# An Antibody Fv Against a DUF5666 Domain

The surface covered by the binder consisted mostly of β-strands and their adjoining loops, with a mixture of nonpolar, polar and charged side chains. It belonged to a DUF5666 domain-containing protein from *Hyalangium minutum*, and the binder was an antibody Fv. All complexes described here were modeled, and all binding outcomes were predicted from them rather than measured.

Target sequence: MGPGSVVRQSAPNTEVFQGTLRALEGDRMRMVDANGYVYEFGVGQQTRIMGPEGESVSPQSLREGMPVRIVTQPGGTENEVVTLQAFNPVSASSQ

Starting heavy and light chains: VH: QVQLQETGGGLVQPGGSMKISCVTSGFDFSYYFSSWVRQSPGKGLEWVAEILNDFYDYTTYYAPSVKGRFTVSRDDSQNMVYLQMNNLRAEDTGIYYCAQEDPAYFELIYWGQGTTVTVSS VL: DIVLTQTPLTLPVSPGQRATISCRASQSLDSRGRSGLNWYQQKPGQPPKLLVHAASNLASGVPARFSGSGSGTDFTLTIHPVEPEDFATYYCQQRGPDTHTFGGGTKLEIK

The predicted pose of the binder on its target:
């Protein structure tokens, strides 16, 4: 299993994923792991969104291409994101 | 502007060693995965090696034909990727391209012009 | 190992016609509703250029006369109509968990 798959650190009913943020549309997010597998997760107002040092950041600061590590737990038809940690911004088309 | 320049190719005897390099500029190199892809007459394109970015702990992957002989590495502070090639064989002869892969879309979007490695007595 | 087999090896075609290039994988390339198959164009003396990613998504700046399709083990690149600048060699490529492979190439030739 490659480094972009489920990371082994789980409390009961949680899973950890890592990858590159593909989309964040309202209450849904897509992430692609290092092996090209696309995941869809639920994102709600209770989701804690953090920067690289664990500091709170605005959902509006999230951009496609950011590396992310997320903790999920079971939800309705899909896992729900409990925490989302976003890392350095994607390389800009200019700089 | 995006630029990639491979250097270090040349003539080497079978069993020899060679290190080739790719210097990049004009984009955020540290974001991309880096691959070496070679091309020989009659065999077309062949992926050789890949090194992921810092987020994935610089994990490396190799084609079966080079595993154990080749080592890929990168230096994000210098915007460089390297390929150390040991125990070279005639079938390693070809043009070696440095190619950058976007982790969000898995496409090799930026390519250098290549450096030629010739393994011959 | 995933083997990609391209057919034909050489495809003669006249400008204005349709060209169809096939790529067959030795095992399914599908994962979570997406196919991990890319297409590249290469002209003599140049590095390859990305045309299609994830089987059917055109890369930025690629003309609409190019299209990719397929899933599972069978994939197709179609060029219609073929223009003079399209005579080149085309490669399919799969991006797997720990290896990448290219097809053997299809040379699109005038006539």
């Amino acid at each position: 299993m490659g480094p972009g798959s489920v990371v082994r650190q789980s409390a009961p009913n949680t899973e950890v994923f890592q990858g590159t943020l593909r989309a964040l549309e309202g209450d849904r997010m897509r992430m692609v792991d290092a092996n090209g597998y696309v995941y869809e997760f639920g994102v709600g107002q209770q989701t804690r969104i953090m920067g690289p040092e664990g500091e709170s950041v605005s959902p509006q600061s999230l951009r496609e291409g950011m590396p992310v590590r997320i903790v999920t737990q079971p939800g309705g038809t899909e896992n729900e994101v409990v925490t989302l940690q976003a890392f350095n911004p994607v390389s800009a088309s200019s700089q | 502007q995006v630029q990639l320049q491979e250097t270090g190719g040349g003539l080497v005897q079978p069993g020899g060693s060679m290190k080739i390099s790719c210097v990049t500029s004009g984009f955020d190199f540290s974001y991309y995965f880096s691959s070496w892809v070679r091309q020989s007459p009659g065999k077309g394109l062949e992926w050789v090696a890949e090194i992921l970015n810092d987020f994935y702990d610089y994990t490396t992957y190799y084609a079966p034909s080079v595993k154990g002989r080749f080592t890929v590495s990168r230096d994000d502070s210098q915007n460089m990727v390297y390929l150390q090639m040991n125990n070279l064989r005639a079938e390693d002869t070809g043009i070696y391209y440095c190619a950058q892969e976007d982790p969000a879309y898995f496409e090799l979007i930026y390519w250098g012009q290549g450096t030629t490695v010739t393994v011959s007595s | 190992d995933i083997v990609l087999t391209q057919t034909p090896l050489t495809l003669p075609v006249s400008p204005g016609q349709r060209a169809t290039i096939s790529c067959r994988a030795s095992q399914s390339l599908d994962s979570r509703g997406r196919s991990g198959l890319n297409w590249y164009q290469q002209k003599p003396g140049q590095p390859p250029k990305l045309l299609v990613h994830a089987a059917s998504n055109l890369a930025s700046g690629v003309p609409a006369r190019f299209s990719g399709s397929g899933s599972g083990t069978d994939f197709t690149l179609t060029i219609h109509p073929v223009e003079p600048e399209d005579f080149a060699t085309y490669y399919c490529q799969q991006r797997g968990p720990d290896t990448h492979t290219f097809g053997g190439g299809t040379k699109l030739e005038i006539k």

Binder residues are labeled heavy or light and numbered sequentially along each chain, not by an antibody numbering scheme. Each mutant was made from the working design, the best obtained up to that point, and compared with it.

## 1. Heavy Phe55 to Tyr

Heavy Phe55, in CDR-H2, lay against target Gln18, Gly19, Pro67, Val68, Arg69 and Phe87, and formed a backbone hydrogen bond with Arg69. Its substitution by Tyr was predicted to be unfavorable for binding. The mutant had no reliable pose and was set aside. Tyrosine adds only a hydroxyl, so the site may have lacked either room or a polar partner for it.

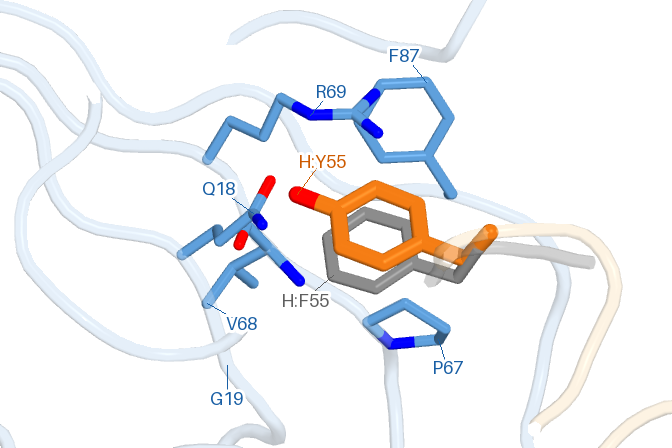
Heavy Phe55 to Tyr beside target Gln18, Pro67, Arg69 and Phe87, with the old side chain gray, the new one orange and target residues blue. Dashes in these pictures mark polar contacts in a single prediction; the discussion ignores those that don't recur across predictions.

## 2. Heavy Asp28 to Trp and heavy Phe55 to Tyr

Heavy Asp28, in CDR-H1, only grazed target Pro89 and Ser91, while heavy Phe55 occupied the site just described. With Trp and Tyr in their respective places, the binder was expected to hold the target less firmly. No dependable complex emerged. The tyrosine had been detrimental alone, so the tryptophan's contribution could not be judged.

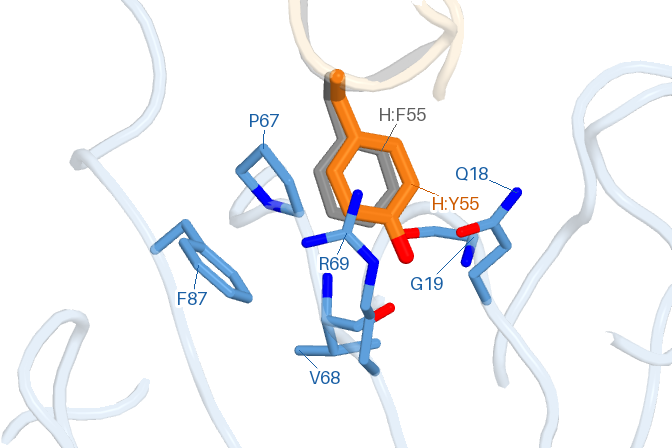
Heavy Phe55 to Tyr beside target Gln18, Gly19, Pro67, Val68, Arg69 and Phe87.

## 3. Light Arg95 to Tyr

Light Arg95, in CDR-L3, hydrogen-bonded to the backbone of target Ala34. In predicted binding, Tyr made the binder inferior to the working design. Its placement on the target became uncertain. A rigid ring probably could not reach the backbone as the long, flexible arginine had.

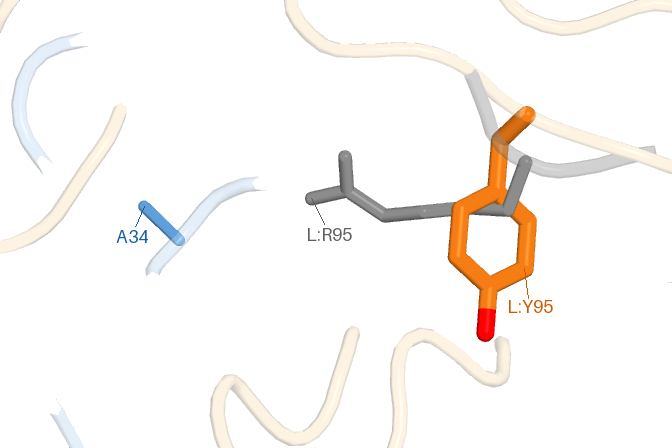
Light Arg95 to Tyr near target Ala34.

## 4. Heavy Phe55 to Ala

This substitution removed the ring that lay among target Gln18, Pro67, Arg69 and Phe87. The change was computed to hurt binding, and no credible pose remained. Alanine retains the main-chain groups needed for a backbone hydrogen bond, which suggested that the ring's packing was what mattered.

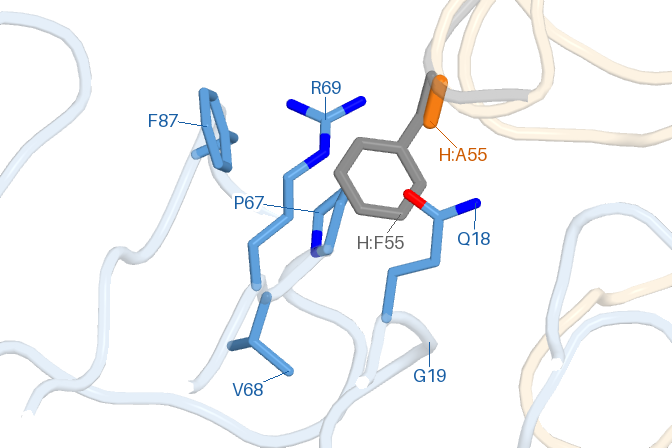
Heavy Phe55 to Ala beside target Gln18, Pro67, Arg69 and Phe87.

## 5. Heavy Leu108 to Asp

Heavy Leu108, in CDR-H3, had no persistent contact with the target. The Asp mutant was predicted to bind far more tightly and became the working design. The aspartate made no lasting contact either, while heavy Phe55 lost touch with target Gly19 and light Arg95 lost its bond to target Ala34. The contacts did not explain the gain, although an effect on the conformation of CDR-H3 was possible.

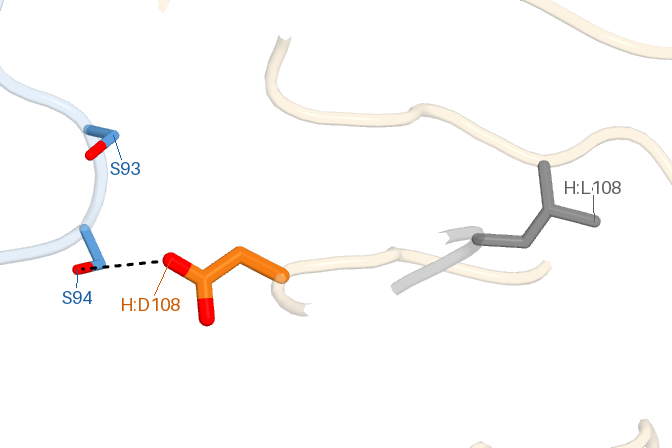
Heavy Leu108 to Asp, with target Ser93 and Ser94.

## 6. Heavy Phe55 to Val

Heavy Phe55 now rested against target Gln18, Pro67, Arg69 and Phe87. Per the model, Val probably impaired recognition severely. The mutant could not be placed with confidence and was dropped. Nonpolar character alone seemed insufficient, since a short, branched side chain cannot cover the area of a phenyl ring.

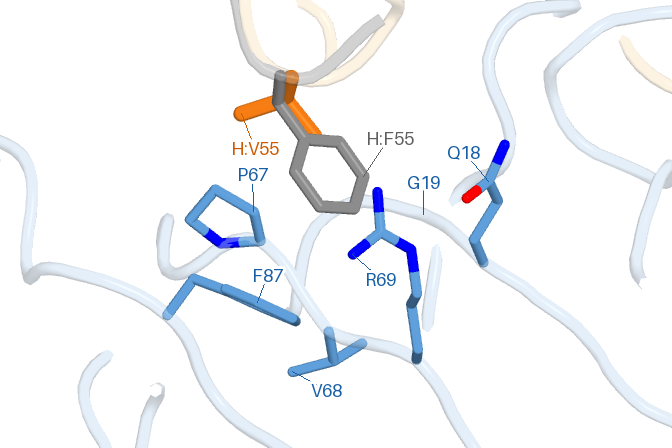
Heavy Phe55 to Val beside target Gln18, Pro67, Arg69 and Phe87.

## 7. Heavy Glu101 to Arg and light Gly36 to Val

Neither heavy Glu101, in CDR-H3, nor light Gly36, in CDR-L1, touched the target consistently. The pair of substitutions was predicted to be favorable for binding, and both were carried forward. Heavy Arg101 hydrogen-bonded to the backbone of target Ala34, and light Val36 packed against target Tyr37. The pose shifted, and light Ser31 and Arg32 lost their respective contacts with target Tyr37 and Tyr39. A long hydrogen-bond donor and a nonpolar partner for a tyrosine ring were both plausible benefits, but neither was tested alone.

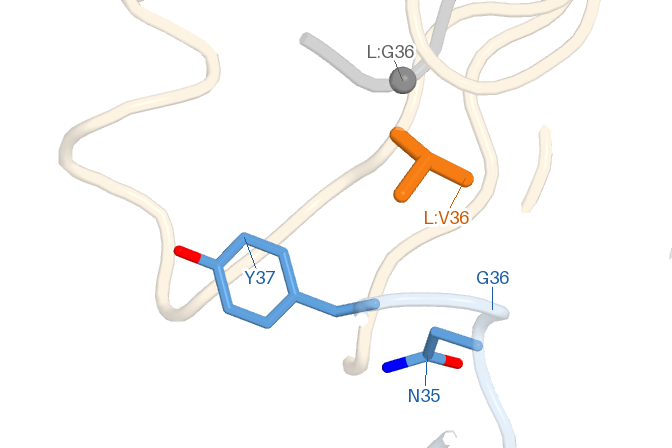
Light Gly36 to Val beside target Asn35, Gly36 and Tyr37.

## 8. Heavy Asp28 to Thr

Heavy Asp28 brushed target Ser91. With Thr, the binder was expected to hold the target about as firmly, and the working design stood. The threonine made similarly faint contact with target Ser93, suggesting that this peripheral position did not need its charge.

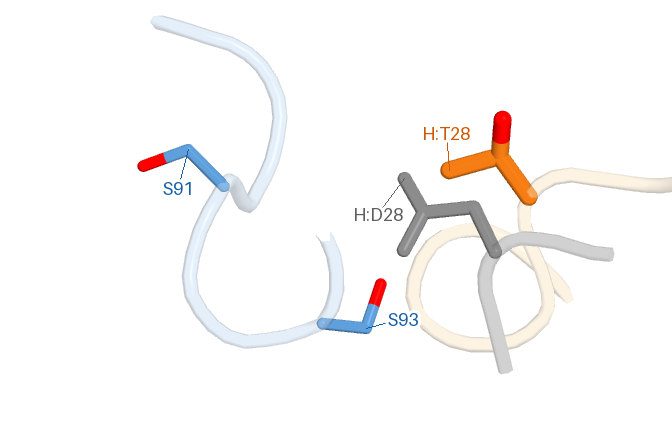
Heavy Asp28 to Thr near target Ser91 and Ser93.

## 9. Heavy Phe33 to Gln

Heavy Phe33, in CDR-H1, packed against target Ala34. In predicted binding, Gln left the binder on par with the working design, and it was not adopted. The glutamine scarcely reached Ala34, while heavy Phe55 regained contact with target Gly19. The ring's contact with a small alanine was probably of modest value, or its loss was offset.

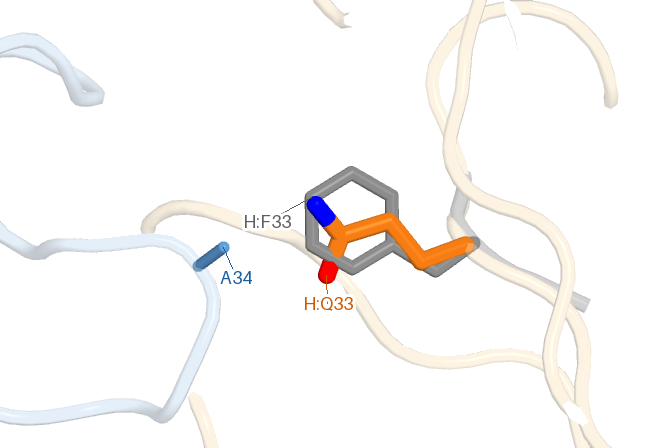
Heavy Phe33 to Gln near target Ala34.

## 10. Heavy Asp28 to Glu

This substitution lengthened the acidic side chain that skimmed target Ser91. The change was computed to be neutral for binding and was not kept. The glutamate lay against target Val90, and elsewhere heavy Glu107 formed a salt bridge with target Arg22. Additional contacts thus did not guarantee a better prediction.

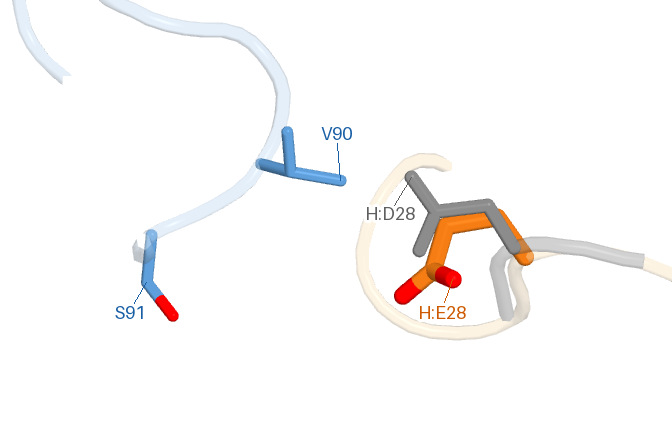
Heavy Asp28 to Glu near target Val90 and Ser91.

## 11. Heavy Asp28 to Tyr and heavy Phe55 to Val

Heavy Asp28 lightly touched target Ser91. Heavy Phe55 packed against target Gln18, Pro67, Val68, Arg69 and Phe87, and had its backbone bond to Arg69. The double mutant was predicted to bind far less tightly than the working design, and it yielded no trustworthy pose. The valine was the likely cause, given its earlier effect alone, and the tyrosine did not compensate.

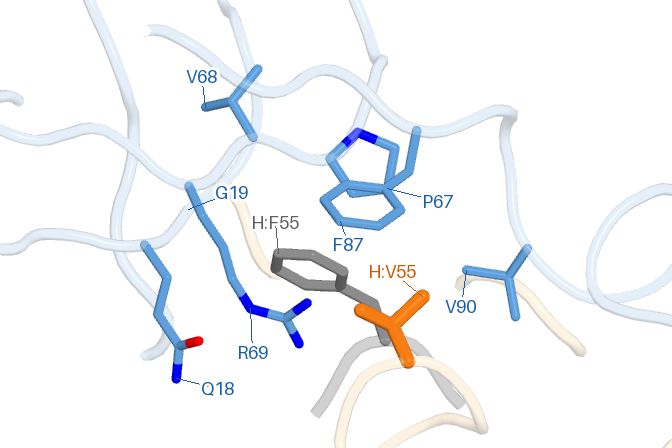
Heavy Phe55 to Val with target Gln18, Pro67, Arg69, Phe87 and Val90.

## 12. Heavy Pro103 to Ala

Heavy Pro103, in CDR-H3, sat against target Thr20. Per the model, Ala probably left recognition intact, and the working design was retained. The alanine made only marginal contact with Thr20, and the pose moved. Light Gly96 and His100 gained hydrogen bonds to target Asn35, while heavy Tyr31 lost its packing and hydrogen bond with target Gly65. These gains and losses may have cancelled.

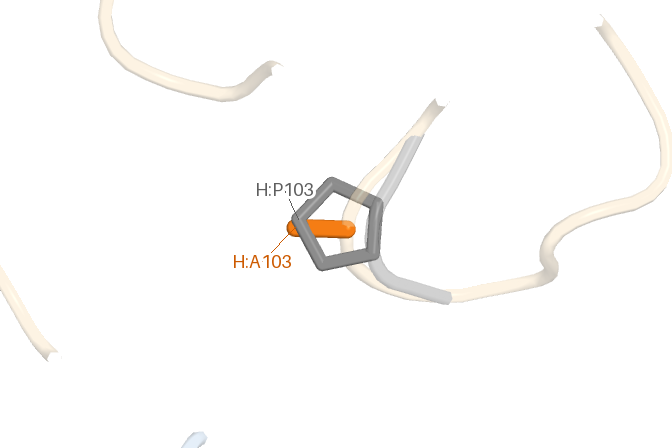
Close-up of heavy Pro103 to Ala.

## 13. Heavy Tyr56 to Ser

Heavy Tyr56, in CDR-H2, packed against target Gln18 and Ala34. Its substitution by Ser was predicted to be strongly unfavorable for binding. No reliable pose was found, and the tyrosine stayed. Serine keeps a hydroxyl but lacks the ring, which was probably needed to span those two target segments.

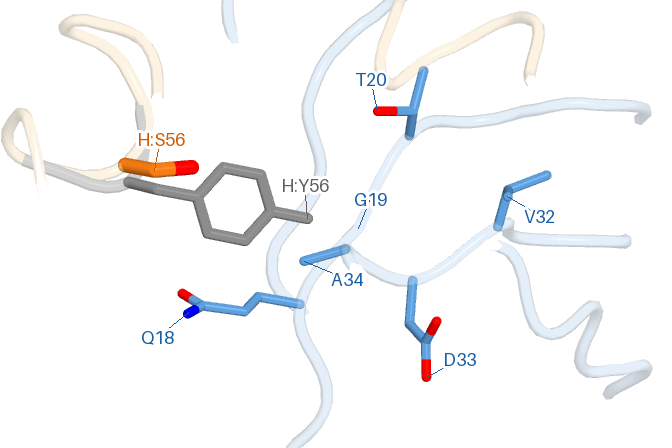
Heavy Tyr56 to Ser near target Gln18, Thr20, Val32 and Ala34.

## 14. Heavy Asp102 to Asn

Heavy Asp102, in CDR-H3, had no sustained contact with the target. With Asn, the binder was expected to hold the target more firmly, and this mutant became the working design. The asparagine also stayed clear of the target, but heavy Glu107 gained a salt bridge with target Arg22, and light Arg95 a hydrogen bond to the backbone of target Asn35. Removing a charge at nearly constant size may have helped indirectly. The salt bridge was unlikely to be the whole explanation, having appeared without benefit in mutant 10.

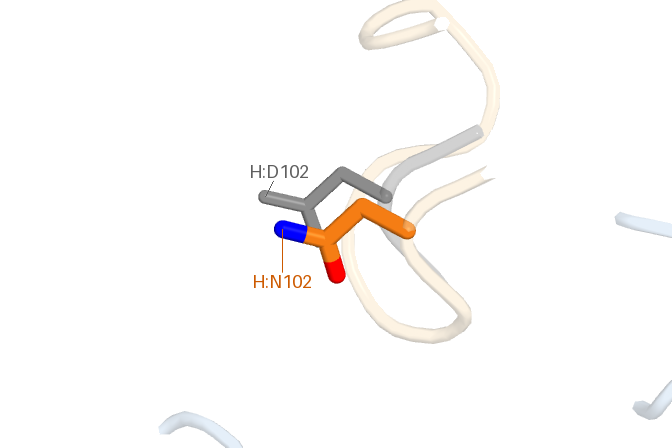
Close-up of heavy Asp102 to Asn.

## 15. Heavy Ser30 to Gly

Heavy Ser30, in CDR-H1, hydrogen-bonded to the backbone of target Val90. In predicted binding, Gly left the binder level with the working design, which was kept. The glycine merely grazed Val90, so the lost bond presumably contributed little.

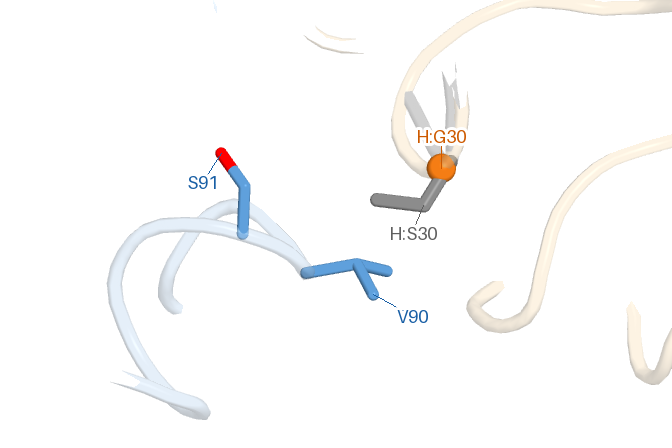
Heavy Ser30 to Gly near target Val90 and Ser91.

## The resulting design

Mutant 14 was the best overall, with a confidently modeled interface and far better predicted binding than the starting design. It carried heavy Glu101 to Arg, Asp102 to Asn and Leu108 to Asp, together with light Gly36 to Val.

Final heavy and light chains: VH: QVQLQETGGGLVQPGGSMKISCVTSGFDFSYYFSSWVRQSPGKGLEWVAEILNDFYDYTTYYAPSVKGRFTVSRDDSQNMVYLQMNNLRAEDTGIYYCAQRNPAYFEDIYWGQGTTVTVSS VL: DIVLTQTPLTLPVSPGQRATISCRASQSLDSRGRSVLNWYQQKPGQPPKLLVHAASNLASGVPARFSGSGSGTDFTLTIHPVEPEDFATYYCQQRGPDTHTFGGGTKLEIK

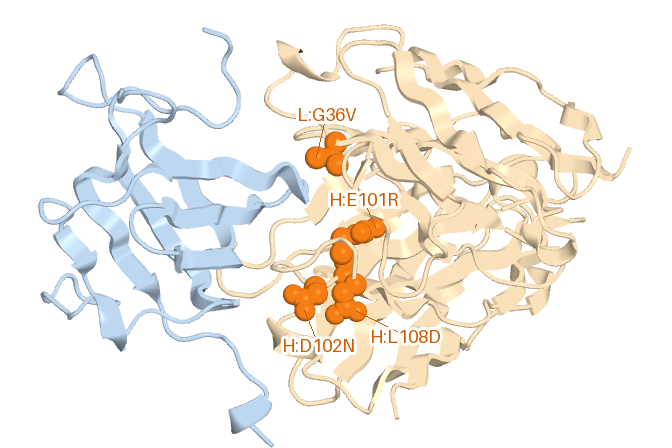
The whole final complex, with the target pale blue, the binder pale orange and side chains that differ from the start as orange spheres.

## What the target wanted from a binder

Above all, the predictions favored two aromatic residues in CDR-H2: heavy Phe55 against target Gln18, Pro67, Val68, Arg69 and Phe87, and heavy Tyr56 across target Gln18 and Ala34. They also favored keeping light Arg95, which in the final model bonded to the backbone of target Ala34 and Asn35.

In CDR-H3, heavy Tyr105 engaged target Arg22 and Glu64, heavy Phe106 covered target Val32 and Ala34 through Gly36, and heavy Glu107 paired with target Arg22. None of the three was varied. The predicted gains came from nearby positions that initially had no steady contact: an acid at heavy 108, a neutral amide at heavy 102, and arginine at heavy 101 combined with valine at light 36, facing target Tyr37.

The single substitutions tried at heavy 28, 30, 33 and 103 made little predicted difference. Those to avoid were a smaller side chain or an added hydroxyl at heavy 55, loss of the ring at heavy 56, and tyrosine at light 95.